Fitting a small helical binder to a Rhodobacterales protein

A single tryptophan sits near the end of the target, on a helical surface it shares with leucine, isoleucine and methionine side chains. The target is an alpha/beta hydrolase fold-3 domain protein from Rhodobacterales, and this sequence may be just one domain of it.

Target: MLSPFDTRFFATLAEVAAQVLDPQDSTIEIARKAARTGAPDDLRAARQALDDLPADKRDRLMAETHRRLATDLSAIWDQMPGAPSGGRMN

Starting design, a 92-residue minibinder: SFHYILAVALLKIVIENDPKLAEKISSEEDLLSATKELIKKSDKAFEMAKNVKEKGLYVLKEFGDKLTEEDKELVKIIAKIVDEEAERRRNN

Predicted complex (target, then binder):
């Protein structure tokens, strides 16, 4: 069973992979399956697919995936009690 | 979900303070591990993580009956990471 972070990570990774990689690259569908099922074997296959990519492609996928995740829902967090007056407040 | 909001808050800490470390994150476990290491070496990351702990505990106290067990567990894990680093700093 996937955490919510893991689920969103693999779903976003699949979207980015579809935009960046060769459309026939198996990484795309492997990432989609990991997001859908959360099964240990599927997660392992997705991580292996990332490890098998050339480093420049892997780094691009990871950076863009994280950028998209980090821009998600952050406004809600910033408005919650305990938000400092400093760098976390717009 | 609250669990995801907490995870995104941690991801932002890592991206802001060590983007190269952030690039290696492919799971919540990676995220927690990265946060734990980063707060040892970055005062700014530590202060940001303390804020996440404080907000998480506030939500747990005020809205705990609306949280899943997974939400509550992540709050407790984050608090432990922050508390262990605070103790380490007091002993050094």
């Amino acid at each position: 069973m996937l955490s919510p972070f893991d689920t969103r990570f693999f779903a976003t990774l699949a979207e980015v992979a579809a935009q960046v990689l060769d459309p026939q690259d198996s990484t795309i569908e492997i990432a989609r399956k990991a997001a859908r099922t959360g099964a240990p074997d599927d997660l392992r296959a997705a991580r292996q697919a990332l490890d098998d990519l050339p480093a420049d492609k892997r780094d691009r996928l990871m950076a863009e995936t994280h950028r998209r995740l980090a821009t998600d829902l952050s406004a809600i967090w910033d408005q919650m009690p305990g938000a400092p007056s400093g760098g976390r407040m717009n | 979900s609250f669990h995801y909001i907490l995870a995104v808050a941690l991801l932002k800490i890592v991206i802001e303070n060590d983007p190269k470390l952030a690039e290696k994150i492919s799971s919540e476990e990676d995220l927690l591990s990265a946060t734990k290491e980063l707060i040892k070496k970055s005062d700014k990351a530590f202060e940001m993580a303390k804020n996440v702990k404080e907000k998480g505990l506030y939500v747990l106290k005020e809205f705990g009956d609306k949280l899943t067990e997974e939400d509550k567990e992540l709050v407790k894990i984050i608090a432990k990471i922050v508390d262990e680093e605070a103790e380490r700093r007091r002993n050094n």

All structures and binding outcomes here were computed, and none were measured. Each variant carried substitutions in the binder and was compared with the best design so far, initially the starting design. Only those that improved on it were carried forward.

The first variant combined V8I and Y58E. Binder Val8, in helix 1, had touched target Ala70, while Tyr58, in helix 4, lay against target Pro81. With these substitutions, predicted binding held steady. Ile8 reached the target's Phe5, Leu69 and Leu73, but Glu58 only grazed the target and some other contacts fell away, so gains and losses may have cancelled.

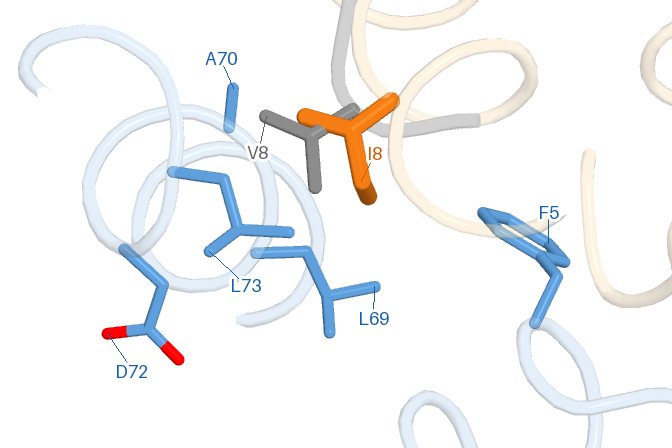
V8I near target Phe5, Leu69, Ala70 and Leu73, with the old side chain gray, the new one orange and target residues blue. Throughout, dashed lines are the polar contacts of just the one model drawn; the description keeps to bonds found in a majority of the models.

M48F and K55L both altered helix 4. Met48 had no consistent target contact, whereas Lys55 hydrogen-bonded to the backbone of target Trp77 and rested against that residue, Met80, Gly82 and Ala83. Introducing the pair decreased predicted affinity. The binder could not be placed reliably, leaving the cause unclear.

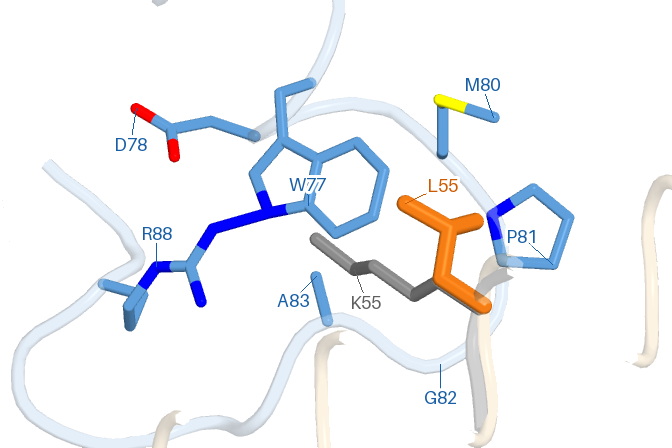
K55L, overlaid on the earlier design's pose, near target Trp77, Met80, Gly82 and Ala83.

K55M changed the same lysine, this time with E23K in helix 2, where Glu23 sat close to the like charge of target Asp59. The predicted direction for binding was flat. Lys23 formed a salt bridge with Asp59, while Met55 stayed against target Trp77 and Met80 without the hydrogen bond, perhaps an even trade.

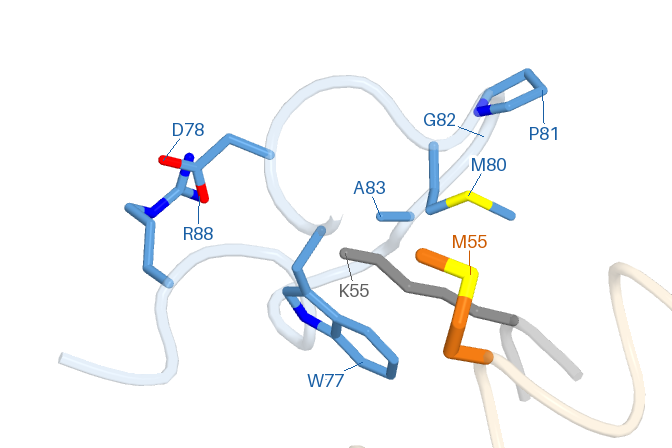
K55M beside target Trp77, Met80, Gly82 and Ala83.

F2V and I5V shrank helix 1 residues that both touched target Trp77, with Phe2 also meeting target Met80. This variant kept about the same modelled affinity. Val2 hardly reached Met80, but Val5 nestled among the target's Ile76, Trp77 and Met80, which may have compensated.

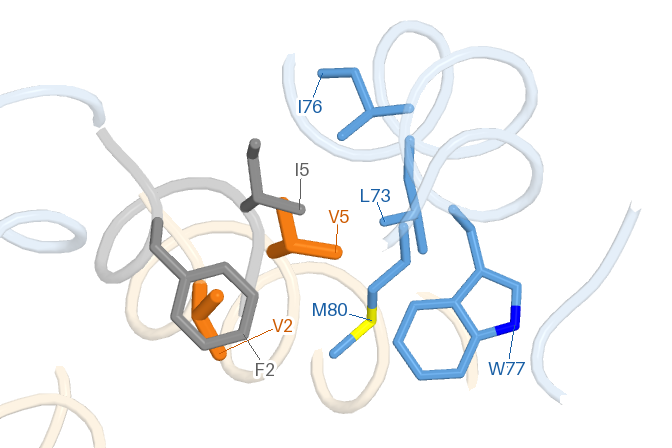
I5V and F2V beside target Ile76, Trp77 and Met80.

Next came Y4D and L11W in helix 1. Tyr4 had lain against target Pro4, Phe5, Arg8 and Leu73 and hydrogen-bonded to Asp72, while binder Leu11 met target Phe5, His66 and Leu69. The consequence was far worse predicted binding, with no dependable placement. A charge among nonpolar neighbours or an oversized ring could each have been responsible.

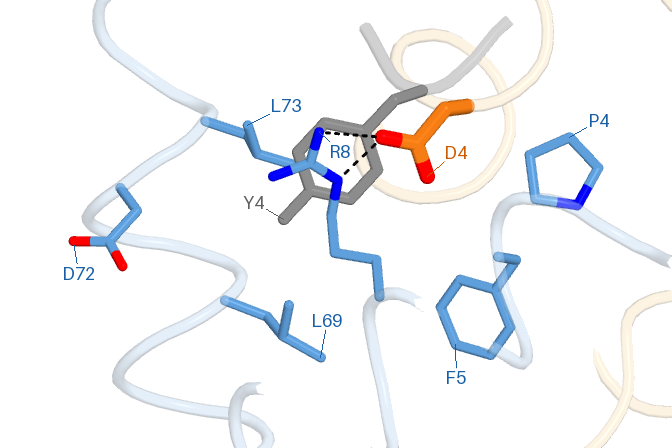
Y4D among target Pro4, Phe5, Arg8, Asp72 and Leu73.

V52L and K55R enlarged helix 4 residues that leaned on target Trp77. With both, computed binding changed little. Each still touched the tryptophan, and Arg55 lost the backbone hydrogen bond but met target Ala83 and Pro84. These conservative swaps apparently preserved enough of the fit.

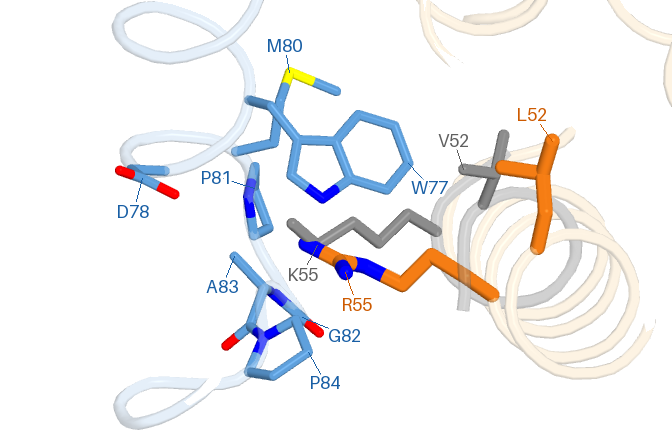
K55R and V52L near target Trp77, Ala83 and Pro84.

I5L was paired with I25N. Binder Ile5 had touched target Trp77, and Ile25, in a loop, met target Phe5 and hydrogen-bonded through its backbone to target His66. Introducing them left expected affinity essentially unchanged. Leu5 shifted to target Leu73. Asn25 gave up Phe5 but kept the hydrogen bond, plausibly because a backbone bond needs no particular side chain.

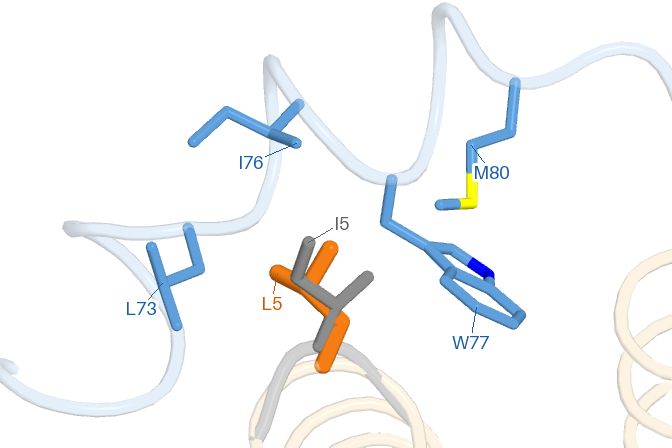
I5L beside target Leu73, Ile76 and Trp77.

In the S1P and A7R variant, the replaced residues were Ser1, which skimmed target Pro4, and helix 1's Ala7, which sat against target Phe5. Predicted binding went sharply downward, and no trustworthy arrangement emerged. A long, charged arginine may not fit where alanine did, though the proline's effect could not be separated.

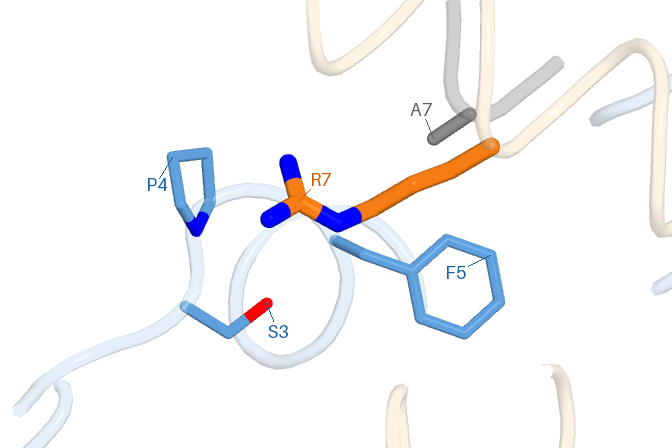
A7R beside target Ser3, Pro4 and Phe5.

Y4F and L11F revisited the binder tyrosine and leucine that flanked target Phe5. The variant retained roughly the same predicted affinity. Phe4 kept the tyrosine's packing without its hydrogen bond to target Asp72, suggesting that bond was dispensable. Phe11 added target Leu73, while binder Ile5 and Leu6 lost touch with target Trp77.

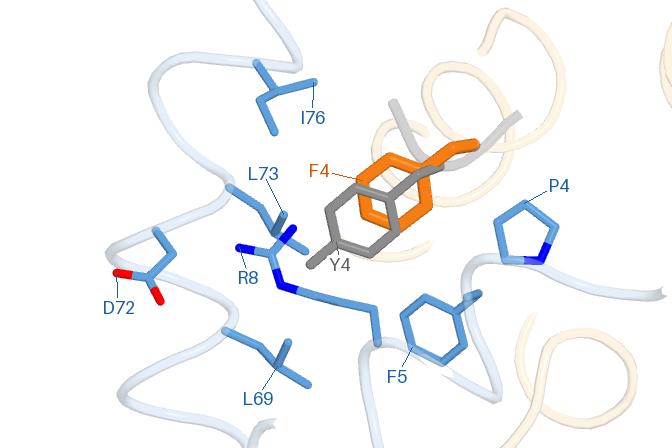
Y4F among target Pro4, Phe5, Arg8, Asp72 and Leu73.

Y4M and E23L replaced that same tyrosine and the glutamate facing target Asp59. Here predicted binding improved greatly, making this the best design so far. Met4 kept the tyrosine's packing partners, and Leu23 settled against target Asp59, Met62 and Ala63. Exchanging charge repulsion for nonpolar contact is a plausible explanation, although neither substitution was tested alone.

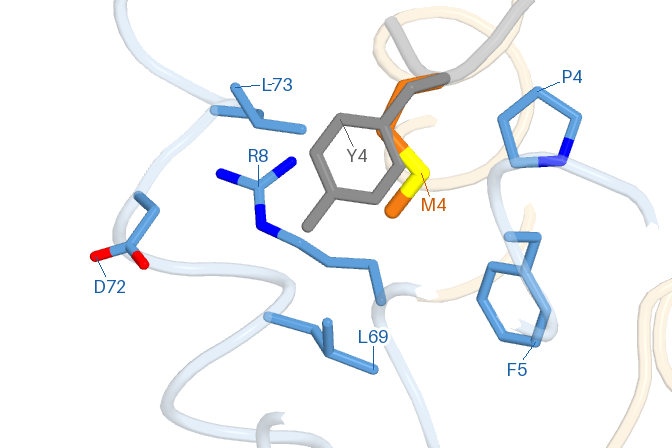
Y4M among target Pro4, Phe5, Arg8 and Leu73.

I15M and Y58A were made on that new background, where helix 1's Ile15 touched target His66 and binder Tyr58 met target Pro81 and Gly82. With them, modelled binding improved, and both joined the best design so far. Met15 spanned target His66 and Ala70, while Ala58 made no lasting contact and binder Phe2 left target Trp77. Methionine's flexible reach may have helped, and the tyrosine seemed unnecessary.

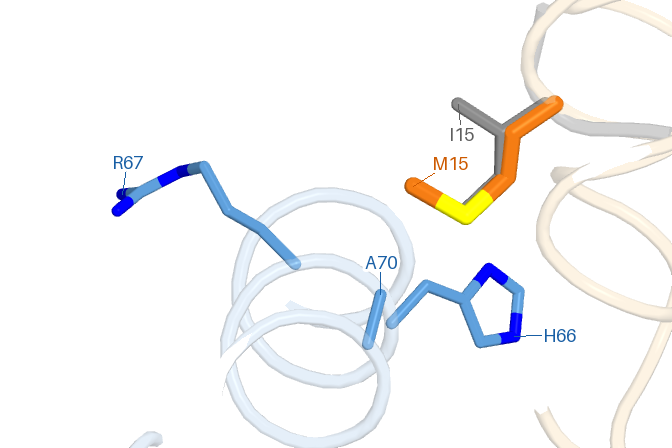
I15M beside target His66, Arg67 and Ala70.

L11I came with F63Y. Binder Leu11 now rested on target His66 and Leu69, and Phe63 in helix 4 had no regular target partner. Introducing these substitutions lowered computed affinity. Ile11 touched target Phe5 instead, and Tyr63 only brushed target Pro81. Isoleucine branches closer to the backbone, which may have cost it the reach toward His66 and Leu69.

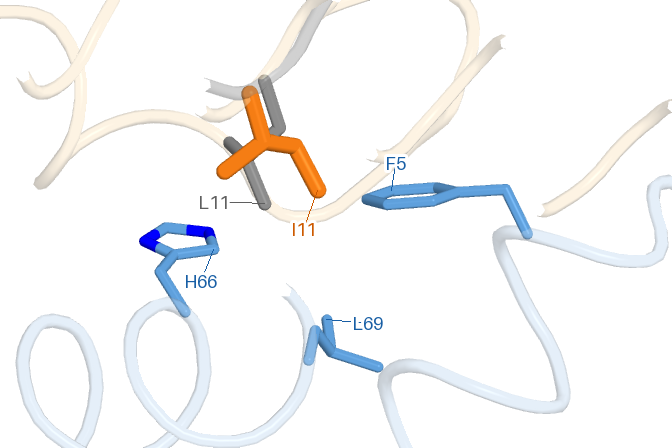
L11I among target Phe5, His66 and Leu69.

I5T and K55R replaced an isoleucine lying against target Ile76 and Trp77 and the lysine bonded to Trp77's backbone. Predicted binding moved in neither direction. Thr5 retained the tryptophan contact, and this time Arg55 kept the hydrogen bond, so the grip on Trp77 was probably little disturbed.

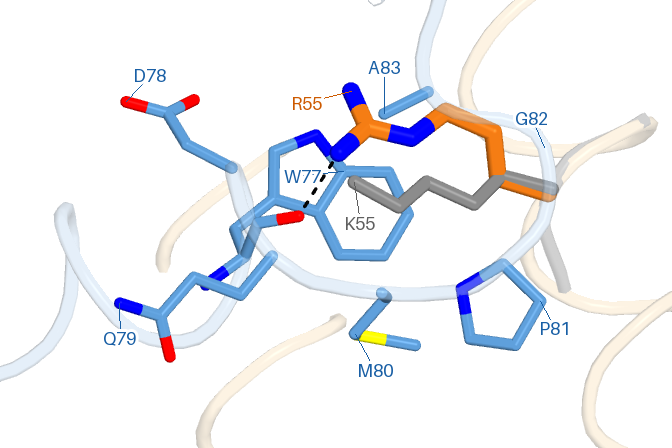
K55R near target Trp77, Asp78 and Met80.

L23D and M48S changed the leucine against target Asp59, Met62 and Ala63 and a methionine with no stable target contact. The variant lost predicted affinity. Asp23 only skimmed target Met62 and His66, and Ser48 stayed uninvolved. Lost packing and a negative charge back near Asp59 could explain this, though Ser48 might also have affected the binder's fold.

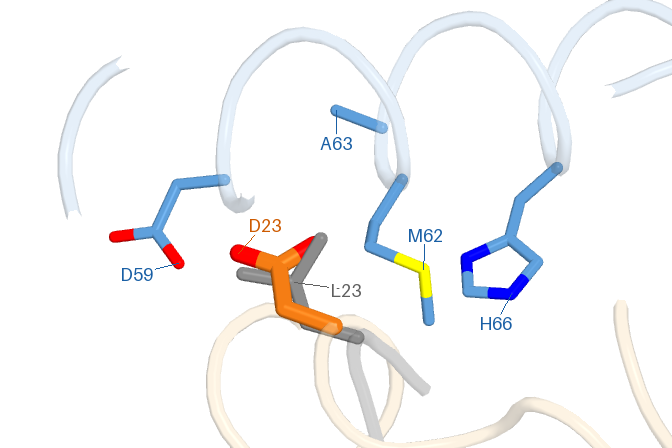
L23D near target Asp59, Met62, Ala63 and His66.

V8N and L23T put polar groups in place of that leucine and of Val8, which by now touched target Leu69, Ala70 and Leu73. The result was much worse modelled binding. Asn8 hydrogen-bonded to Leu69's backbone and still met Ala70 and Leu73, while Thr23 scarcely reached the target. The new bond probably could not repay the cost of burying an amide and losing the leucine's packing.

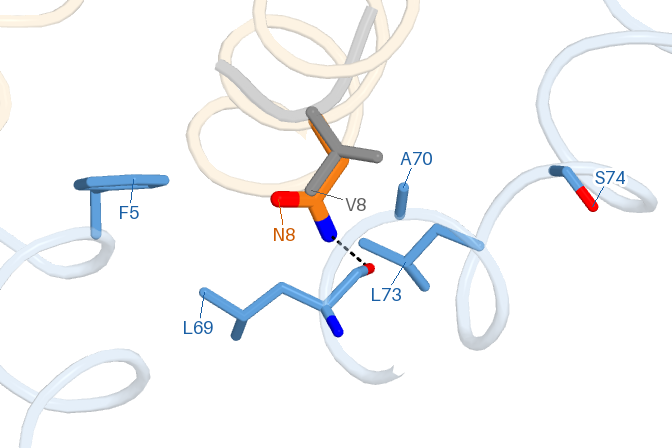
V8N among target Leu69, Ala70 and Leu73.

M4Y and I5A altered binder Met4, against target Pro4, Phe5, Arg8 and Leu73, and binder Ile5, against target Ile76 and Trp77. With this pair, expected binding stayed level. Tyr4 had the same partners as methionine, and Ala5 touched target Trp77 and Met80. This hints that the earlier large gain owed more to Leu23 than to Met4, though I5A clouds the comparison.

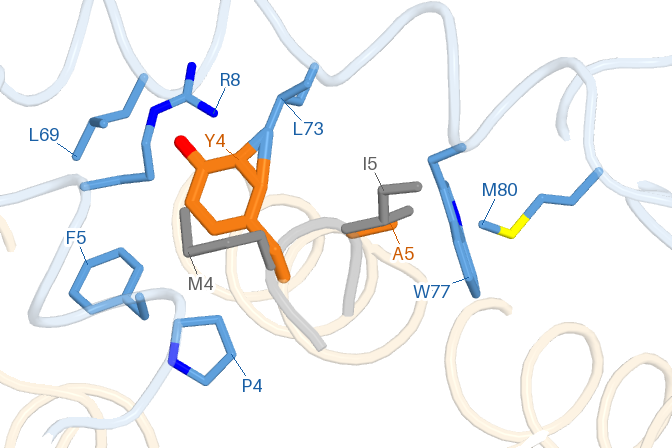
M4Y and I5A near target Pro4, Phe5, Leu73, Trp77 and Met80.

K12R and S27N followed. Lys12 in helix 1 had leaned on target Ala70, and the binder's loop residue Ser27 lightly touched target Phe5, Asp6 and Arg47. Introducing them reduced predicted affinity. Arg12 left Ala70 for target Ser74 and a salt bridge with target Asp78, while Asn27 remained peripheral. The contacts do not clearly explain the decline.

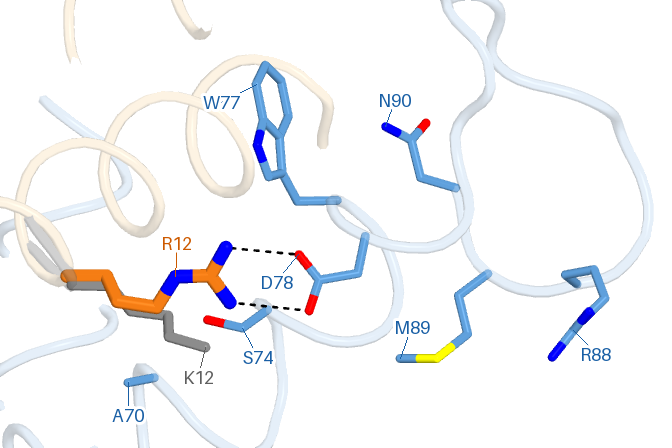
K12R near target Ala70, Ser74 and Asp78.

V8I returned alongside E28M. Val8 sat against target Leu69, Ala70 and Leu73, while Glu28 in helix 3 touched target Ser3 and Phe5, hydrogen-bonding to Ser3 and, through its backbone, to target Asp6. Predicted binding moved upward, and this became the best design so far. Ile8 added Phe5. Met28 kept the packing and backbone bond, and binder His3 now bonded to Ser3. Fuller nonpolar cover of Phe5 may have helped, but V8I had brought no gain when paired with Y58E, so credit remains uncertain.

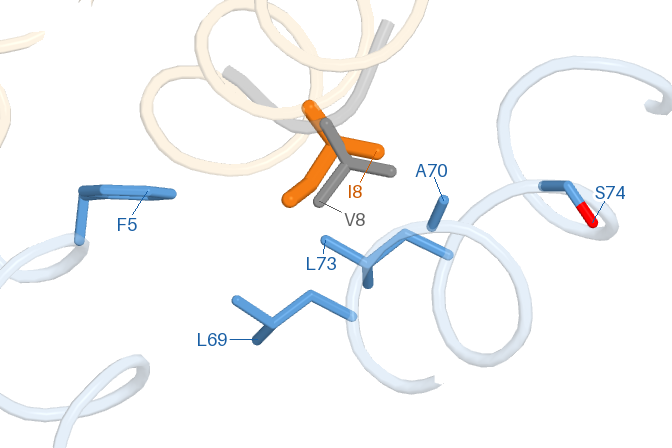
V8I among target Phe5, Leu69, Ala70 and Leu73.

S26K and M28V changed a loop serine resting on target Phe9 and the new methionine beside target Ser3 and Phe5. This variant lost computed affinity. Lys26 reached target Phe9, Arg47, Leu50 and Met62 and formed a salt bridge with Asp51, but binder Val28 and His3 both lost their links to target Ser3. Those losses, or the cost of stripping water from lysine, may have outweighed the additions.

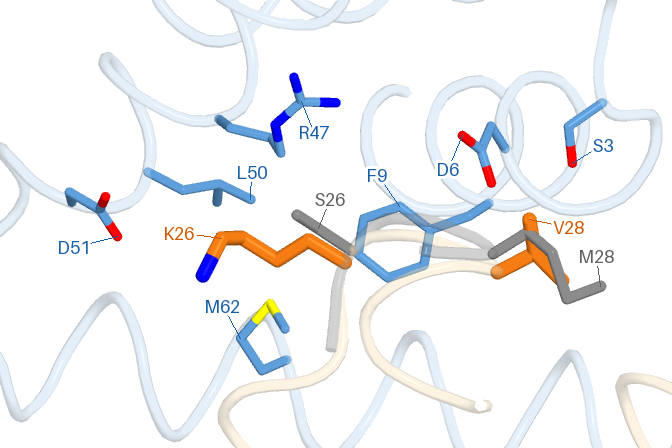
S26K and M28V near target Ser3, Asp6, Phe9, Arg47 and Asp51.

The best design overall therefore carried Y4M, V8I, I15M, E23L, E28M and Y58A. It was predicted to bind far better than the start, with a confidently modelled interface.

Final design: SFHMILAIALLKIVMENDPKLALKISSMEDLLSATKELIKKSDKAFEMAKNVKEKGLAVLKEFGDKLTEEDKELVKIIAKIVDEEAERRRNN

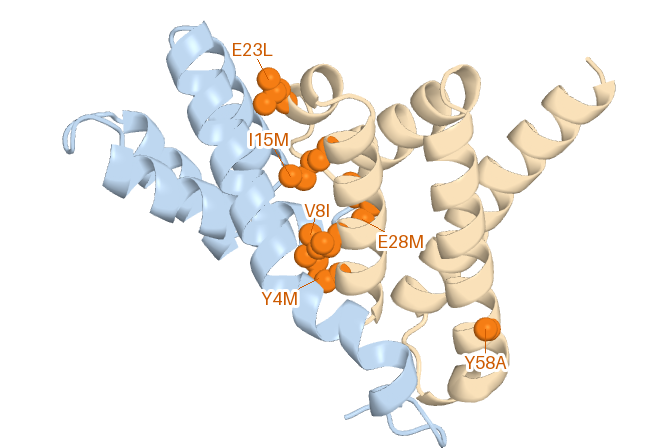
The whole final complex, with the target pale blue, the binder pale orange and side chains that differ from the start as orange spheres.

The predictions favor a binder whose first helix lays a nonpolar face across the target's Phe5, Leu69, Ala70, Leu73 and Trp77. That means methionine or an aromatic ring at binder position 4, a small alanine at 7, isoleucine or valine at 8, leucine or phenylalanine at 11 and methionine at 15. Beyond that helix, they favor leucine at 23 beside target Asp59 and Ala63, methionine at 28 beside target Ser3 and Phe5, and backbone hydrogen bonds to target His66 and Asp6. The Trp77 end appears more forgiving: binder position 5 accepted several side chains, 55 accepted lysine, arginine or methionine, and 58 needed no ring.

Because substitutions came in pairs, the warnings are tentative. The predictions disfavor acidic residues at binder positions 4 and 23, small polar ones at 8 and 23, arginine at 7, and tryptophan or isoleucine at 11. They also give little reason to chase salt bridges, since no variant that gained one improved on the best design so far.